Designing an antibody Fv against a bacterial DUF7736 domain-containing protein

The site on this bacterial DUF7736 domain-containing protein posed a mixed chemical problem. Its helices and loops placed aromatic and aliphatic side chains among acidic and basic ones, so an antibody had to cover nonpolar surface while leaving charges and backbone groups with partners or access to water.

Target sequence: MTKNEGAIISAYTGKLIGNFDDFHAYAEKKIGRPILTFEFSREKIWKELKEKTESDFLKVVRNLQ

Starting Fv: VH: QVQLVQSGAEVKKPGASVKVSCKASGYTFTKYTIHWVRQAPGQGLEWVGWILPTTGFTFYAQKFRGRVTMTRDTSISTAYMELSRLRSDDTAVYYCARDPGDPERDSVWLDPWGRGTLVTVSS VL: QAVLTQPPSVSGAPGQRVTISCTGSSSILFGGYPVHWYQQLPGTAPKLLIYENNERPSGVPDRFSGSKSGTSASLAITGLQAEDEADYYCQSVGNSDEGEVFGGGTQLTVL

Structure prediction before any mutation:
Amino acid sequence: MTKNEGAIISAYTGKLIGNFDDFHAYAEKKIGRPILTFEFSREKIWKELKEKTESDFLKVVRNLQ
Amino acid sequence: QVQLVQSGAEVKKPGASVKVSCKASGYTFTKYTIHWVRQAPGQGLEWVGWILPTTGFTFYAQKFRGRVTMTRDTSISTAYMELSRLRSDDTAVYYCARDPGDPERDSVWLDPWGRGTLVTVSS
Amino acid sequence: QAVLTQPPSVSGAPGQRVTISCTGSSSILFGGYPVHWYQQLPGTAPKLLIYENNERPSGVPDRFSGSKSGTSASLAITGLQAEDEADYYCQSVGNSDEGEVFGGGTQLTVL
């Protein structure tokens, strides 16, 4: 599993796979702004992340089949 | 009435692990994060991390990464903090506390707090 | 690493006014993020005293007040009473890769 695949899975599922820094950078890129760490303690950011990362996540799932 | 009820005091030897529980009542457990904060005897407050009960996502202070694990059981509205490879300087009161923050606010404050769980690590 | 600095101790006589400062080294505090305050009576858990710089939760008397200016926040206690003898902590968010940060605490003695 690549760093990028771990970050995608983390953003879509809400379960950290790999290190936080890779996940954080991916999440900021997908949301399009800086994200403070406490924001991940709120459901709002996770709803937006799920919506914005679904396409990437489905590609990862296909590659793991 | 919002309450956080913590498990009782623990005495451990160096190298062991401890798991502290924090049972929530009086509110919807999955709506708000639980933070863990510790206080060594005669010392100040030290933030350990938080858990989001809905997903189980966690974030830990760098000092504790690799040794702390926070979990929850939503069916009994209970959060847990486990600290492994205990050292004598892990002796502290461990508090759980709720972040009641409005989802639209960019700030975290903690209300209420549990009464604390004393963990003593003696060699 | 973000740091919140408080004086180790302050004292005052009953009826007087005392202030407790909280000064941040964090760029987050320079960016205007709020400061919160907790009271810890001897042998008890901390209790939220002031949130969002200057808001009081229900049950906290109005003789407790907070403010923030520039790089510094302040807790003021007027009409000082013996039961105010406690430790006081400020708290805010740390840098972007950090979580929450507490100040070192201030021991208030009522003479």
């Amino acid at each position: 599993m690549t760093k990028n695949e771990g970050a995608i899975i983390s953003a879509y599922t809400g379960k950290l796979i790999g290190n936080f820094d890779d996940f954080h950078a991916y999440a900021e890129k997908k949301i399009g702004r800086p994200i403070l760490t406490f924001e991940f303690s709120r459901e709002k950011i996770w709803k937006e992340l799920k919506e914005k990362t679904e396409s990437d996540f489905l590609k990862v799932v296909r590659n793991l089949q | 009435q919002v309450q956080l009820v913590q498990s009782g005091a623990e005495v451990k030897k160096p190298g062991a692990s401890v798991k502290v529980s924090c049972k929530a009542s009086g509110y919807t457990f999955t709506k708000y994060t639980i933070h863990w904060v510790r206080q060594a005897p005669g010392q100040g407050l030290e933030w350990v991390g938080w858990i989001l009960p809905t997903t189980g996502f966690t974030f830990y202070a760098q000092k504790f990464r690799g040794r702390v694990t926070m979990t929850r059981d939503t069916s009994i509205s209970t959060a847990y903090m486990e600290l492994s490879r205990l050292r004598s300087d892990d002796t502290a009161v461990y508090y759980c506390a709720r972040d009641p923050g409005d989802p639209e606010r960019d700030s975290v404050w903690l209300d209420p707090w549990g009464r604390g769980t004393l963990v003593t690590v003696s060699s | 690493q973000a740091v919140l600095t408080q004086p180790p101790s302050v004292s005052g006589a009953p009826g007087q006014r005392v202030t407790i400062s909280c000064t941040g080294s964090s760029s987050i505090l320079f960016g205007g993020y709020p400061v919160h305050w907790y009271q810890q009576l001897p042998g008890t858990a901390p209790k939220l005293l002031i949130y969002e710089n200057n808001e009081r939760p229900s049950g906290v008397p109005d003789r407790f007040s907070g403010s923030k200016s520039g790089t510094s926040a302040s807790l003021a206690i007027t009409g000082l009473q013996a039961e105010d003898e406690a430790d006081y902590y400020c708290q805010s968010v740390g840098n972007s890769d950090e979580g929450e940060v507490f100040g070192g605490g201030t021991q208030l003695t009522v003479l």

All structures and outcomes here were computed, and none was measured experimentally. Numbering runs sequentially along each chain rather than by an antibody scheme, and antibody residues are labelled heavy or light.

In the starting model, heavy F57 in CDR-H2 lay against a largely nonpolar target patch that included L16, F20, F23, F40 and W46. Heavy W50 covered target F40 and S41, CDR-H3 engaged target F38 and R42, and the light chain met target L36, T37 and F38.

1. Heavy T54L/R105K with light S96G was disfavored by the calculation relative to the start. Previously, heavy T54 had no stable contact, heavy R105 made a backbone hydrogen bond to target R42, and light S96 grazed target H24, I35, L36 and T37. The variant could not be placed reliably on the target, and no single mutation could be blamed.

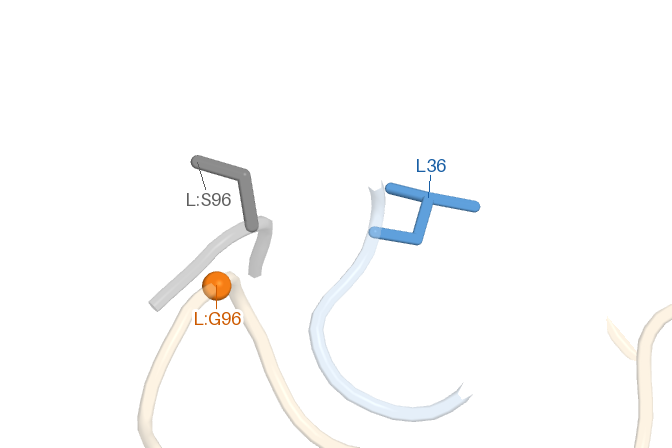
Light S96G beside target L36, with the old side chain gray, the new one orange and target residues blue, as in all close-ups. These views use one predicted model apiece and draw its polar contacts as dashes; the discussion ignores those that don't recur across predictions.

2. Light S96R, in CDR-L3, was expected to help greatly. Where serine had only skimmed the surface, arginine rested against the helical target residues H24 and E28 and formed a salt bridge with E28. Light V93 also gained contact with target L36. A long, positive side chain probably suited an acid that serine could not reach. This variant became the best design so far.

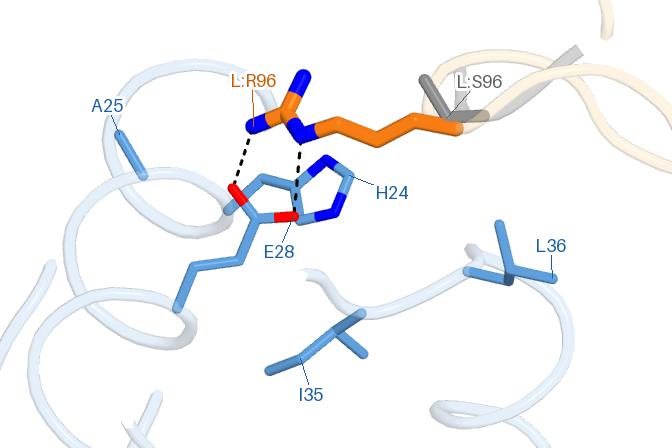
Light S96R with target H24, A25, E28, I35 and L36.

3. The calculation strongly disfavored adding light V93Y. Tyrosine kept valine's contacts with target L36 and F38 and added packing and hydrogen bonds to T37. However, light E98 lost its backbone hydrogen bond to target T37, and light R96 lost its packing against target E28. The larger ring appeared to gain contacts at the expense of its CDR-L3 neighbors, and valine stayed.

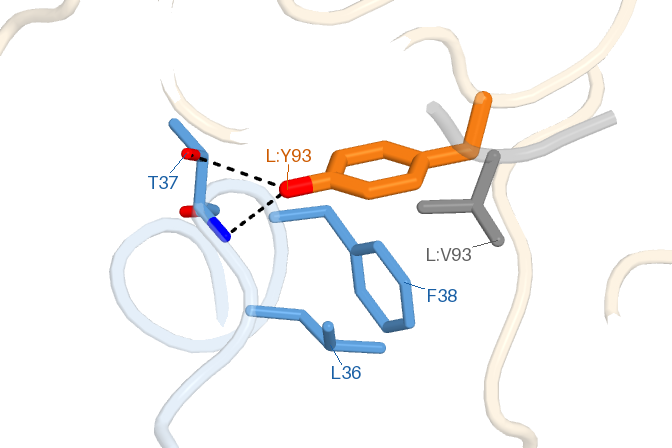
Light V93Y with target L36, T37 and F38.

4. Heavy L52F, in CDR-H2, was expected to hurt and was not kept. Leucine had made only glancing contact, whereas phenylalanine lay against target S41, R42, E43 and W46, and heavy F57 gained packing on target F40. Meanwhile, heavy D106 and light Y33 both lost packing on target F38, which may have outweighed those gains.

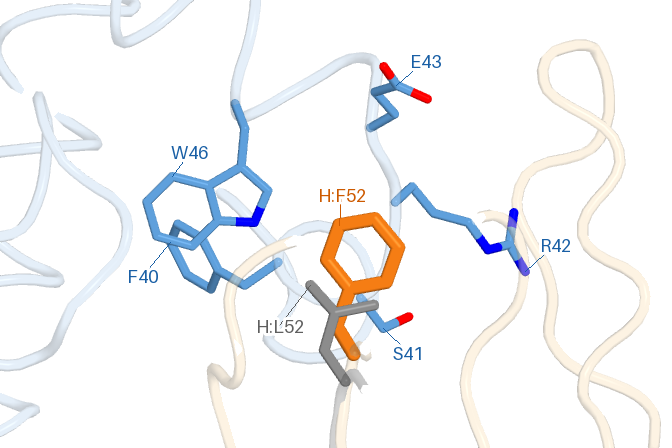
Heavy L52F among target F40, S41, R42, E43 and W46.

5. Heavy F57Y with light Y33W/R96N was strongly disfavored and was dropped. The original residues had contacted the target's aromatic patch, L36 and F38, and H24 and E28, respectively. No dependable model of the new complex emerged. Asparagine could not have preserved the salt bridge, but its share of the damage remained unknown.

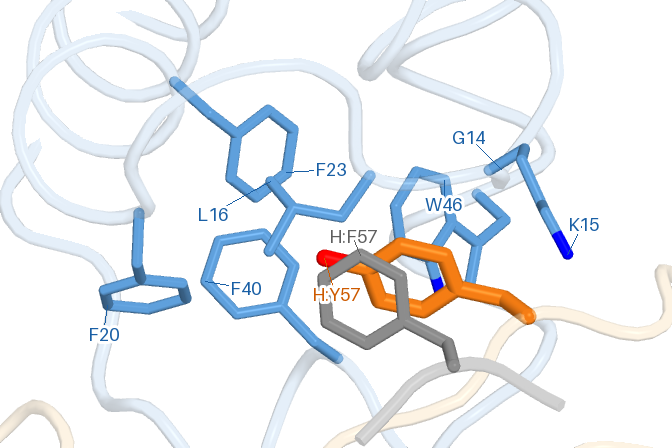
Heavy F57Y with target G14, K15, L16, F20, F23, F40 and W46.

6. Heavy R105S, in CDR-H3, was favored and joined light S96R in the best design so far. Arginine had by then only brushed target R42, and serine brushed R42 and F38, while heavy D106 lost its packing on target F38. These contacts did not explain the gain, although removing a positive charge near target R42 may have contributed.

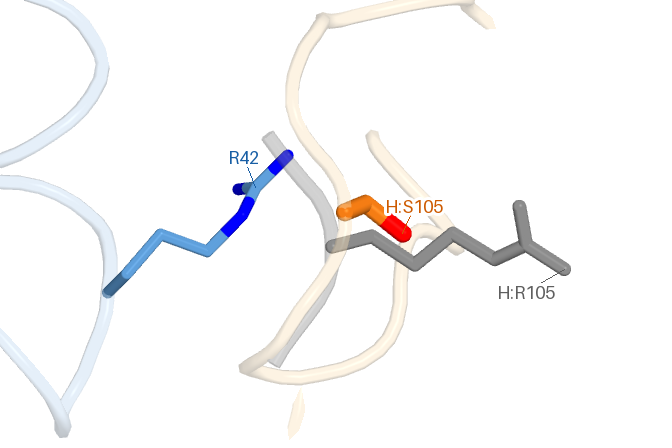
Heavy R105S beside target R42.

7. Heavy T33A/P103D/D106E was expected to help, and all three mutations were carried forward. Heavy P103 had made little contact, but aspartate lay against target E43 and K44 and hydrogen-bonded to their backbone, despite the nearby negative charge of E43. In CDR-H1, heavy A33 gave up threonine's hydrogen bond and packing with target S41. Heavy E106, like the aspartate before it, hardly met target F38. The new backbone bonds were a plausible source of the gain, but the variant did not isolate them.

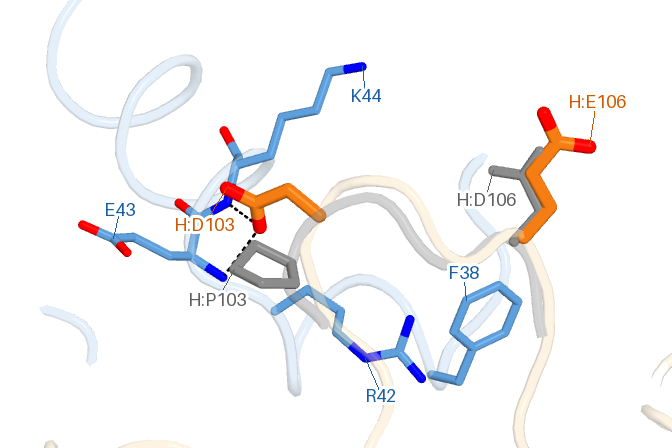
Heavy P103D/D106E with target F38, R42, E43 and K44.

8. Heavy L52F, on this new background, left the prediction essentially unchanged. Phenylalanine extended leucine's contact with target S41 to R42, E43 and W46. This time heavy W50 gained packing on target F38, while heavy T55 lost its hydrogen bond to the backbone of target G14. Gains and losses may have cancelled, and leucine remained.

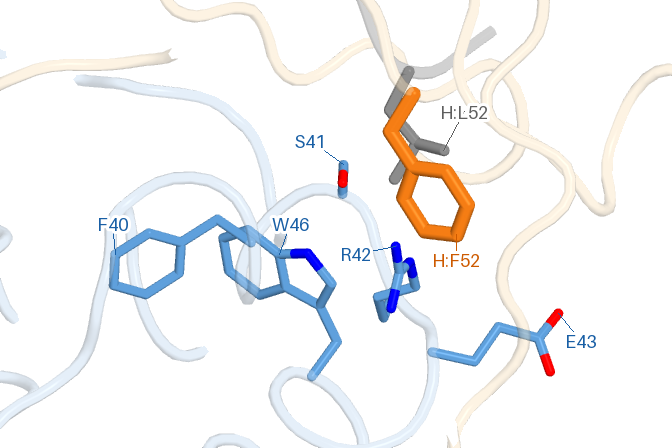
Heavy L52F with target F40, S41, R42, E43 and W46.

9. The calculation disfavored heavy W50Q. Glutamine hydrogen-bonded to target S41 but surrendered tryptophan's packing on target F40 and S41, and heavy S105 lost a backbone hydrogen bond to target R42. A polar contact apparently could not replace the broad indole surface, so tryptophan was retained.

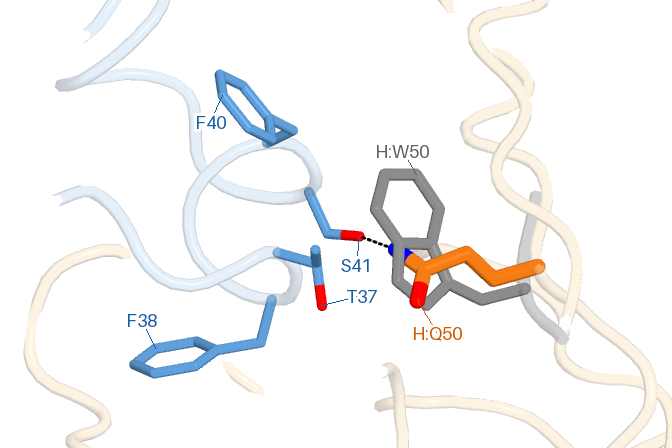
Heavy W50Q near target T37, F38, F40 and S41.

10. Heavy D99E, in CDR-H3, was expected to hurt considerably and was discarded. Glutamate preserved aspartate's salt bridge with target R42 and added a hydrogen bond to S41, so the contacts did not account for the result. The extra methylene may have fitted poorly where aspartate already spanned the gap.

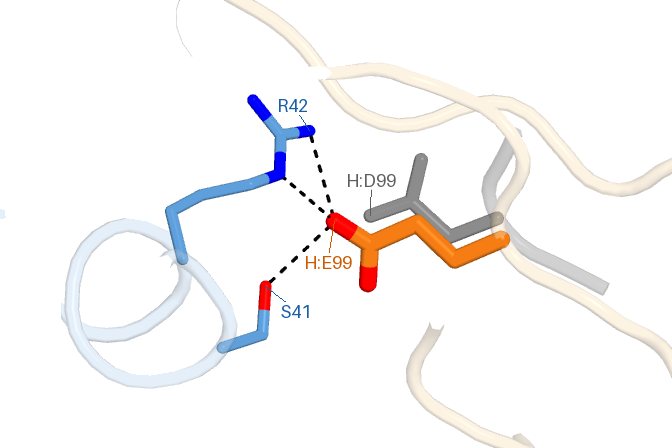
Heavy D99E with target S41 and R42.

11. Light V93Y, now added to the updated design, was disfavored. Valine had rested on target L36, and tyrosine also reached F38 and hydrogen-bonded to the T37 backbone. As before, light R96 lost packing on target E28 and light E98 lost its bond to target T37. The repetition supported the inference that tyrosine here disturbed CDR-L3, and valine again stayed.

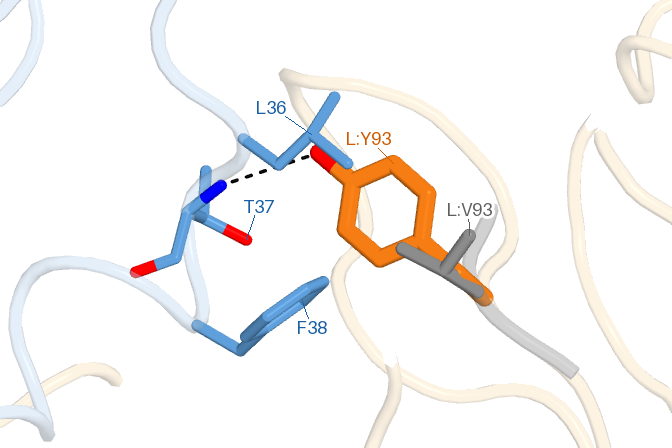
Light V93Y beside target L36, T37 and F38.

12. The reversion heavy E106D made no appreciable difference to the calculation. Either acid only grazed target F38, which suggested that heavy D106E had contributed little to variant 7. The best design so far kept glutamate.

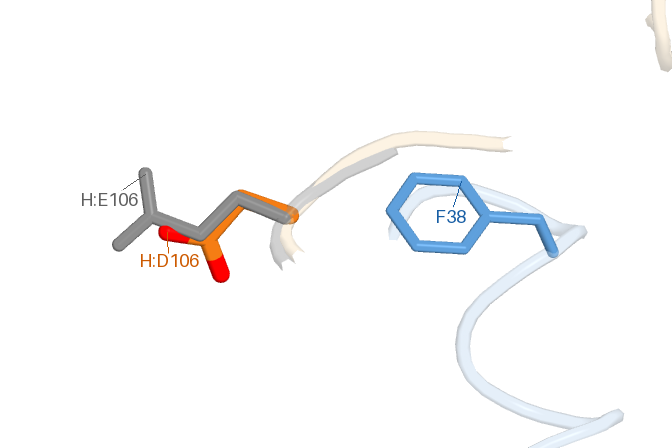
Heavy E106D beside target F38.

13. Heavy D99N was predicted to be neutral and was not adopted. A hydrogen bond to target R42 replaced the salt bridge, while heavy S105 gained a hydrogen bond to the same arginine and light V93 regained packing on target F38. Taken with the glutamate result, this suggested that side-chain length mattered more here than charge.

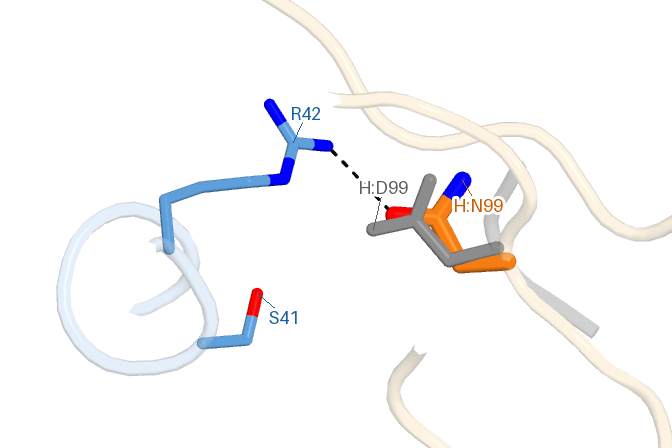
Heavy D99N with target S41 and R42.

14. Heavy F57V was expected to hurt. Valine touched target G14 and kept L16 and W46, but lost phenylalanine's contacts with K15, F20, F23 and F40. Hydrogen bonds to target G14 and E43 were also lost or rearranged. Valine was probably too small to cover the aromatic patch, and it was not carried forward.

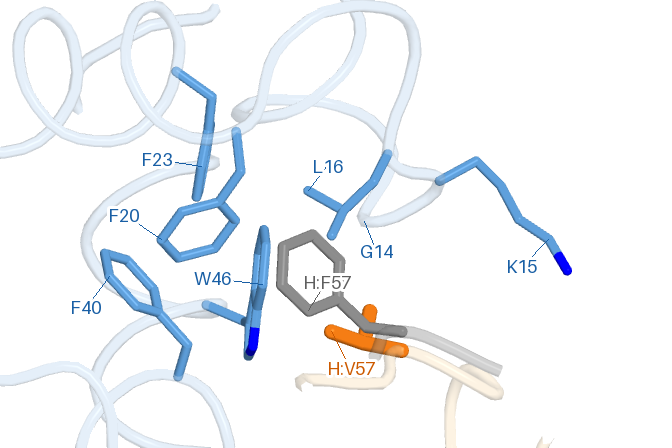
Heavy F57V among target G14, K15, L16, F20, F23, F40 and W46.

15. With heavy L52Y, the calculation showed no clear preference, so leucine stayed. Tyrosine reached beyond leucine's contact with target S41 to R42 and W46 and hydrogen-bonded to the E43 backbone. As in variant 8, heavy W50 gained target F38 and heavy T55 lost its bond to target G14. A ring here again seemed to trade contacts without net benefit.

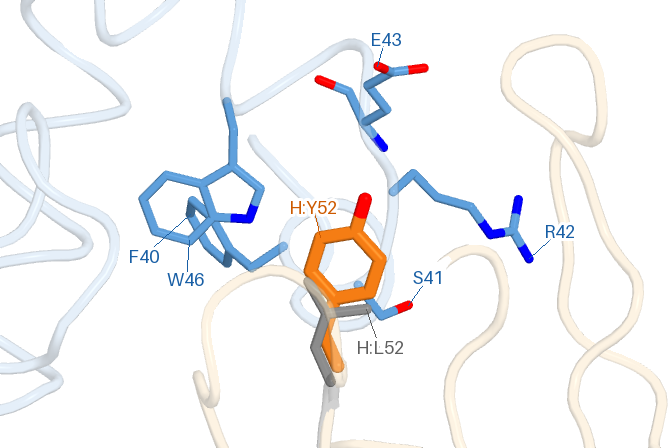
Heavy L52Y with target F40, S41, R42, E43 and W46.

16. Heavy F57Y alone was strongly disfavored by the calculation. Tyrosine retained target L16, F20, F40 and W46 but lost K15 and F23. Heavy T55 also lost its bond to target G14, though neutral variants had tolerated that loss. More likely, the added hydroxyl fitted badly in this nonpolar patch and gained no hydrogen bond in return.

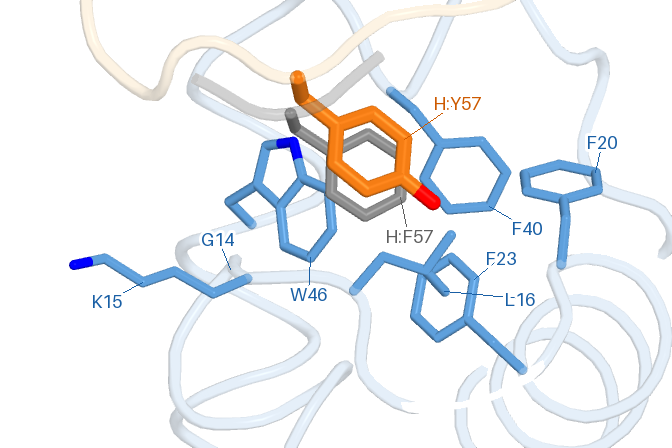
Heavy F57Y among target G14, K15, L16, F20, F23, F40 and W46.

The best design overall was variant 7, which carried heavy T33A/P103D/R105S/D106E and light S96R. It was strongly favored over the start, and its interface was predicted with confidence.

Final Fv: VH: QVQLVQSGAEVKKPGASVKVSCKASGYTFTKYAIHWVRQAPGQGLEWVGWILPTTGFTFYAQKFRGRVTMTRDTSISTAYMELSRLRSDDTAVYYCARDPGDDESESVWLDPWGRGTLVTVSS VL: QAVLTQPPSVSGAPGQRVTISCTGSSSILFGGYPVHWYQQLPGTAPKLLIYENNERPSGVPDRFSGSKSGTSASLAITGLQAEDEADYYCQSVGNRDEGEVFGGGTQLTVL

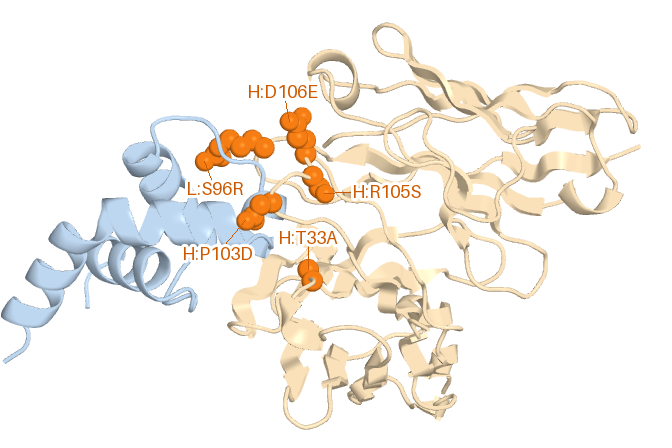
The whole final complex, with the target pale blue, the binder pale orange and side chains that differ from the start as orange spheres.

For this target, the predictions favored an aromatic core bordered by well-placed polar groups. The core called for phenylalanine at heavy 57, against the target patch around F20, F23 and W46, and tryptophan at heavy 50, over target F40 and S41. Arginine at light 96, paired with target E28, gave the clearest single gain. Near target R42, the calculation preferred a short aspartate or asparagine at heavy 99 and serine over arginine at heavy 105. Aspartate at heavy 103 engaged the backbone of target E43 and K44, although it was favored only as part of a group.

The predictions argued against tyrosine or valine at heavy 57, glutamine at heavy 50, the longer glutamate at heavy 99, and tyrosine in place of the compact valine at light 93. Aromatic rings at heavy 52 offered no advantage over leucine. Extra contacts were generally not expected to help when they cost neighboring residues their own.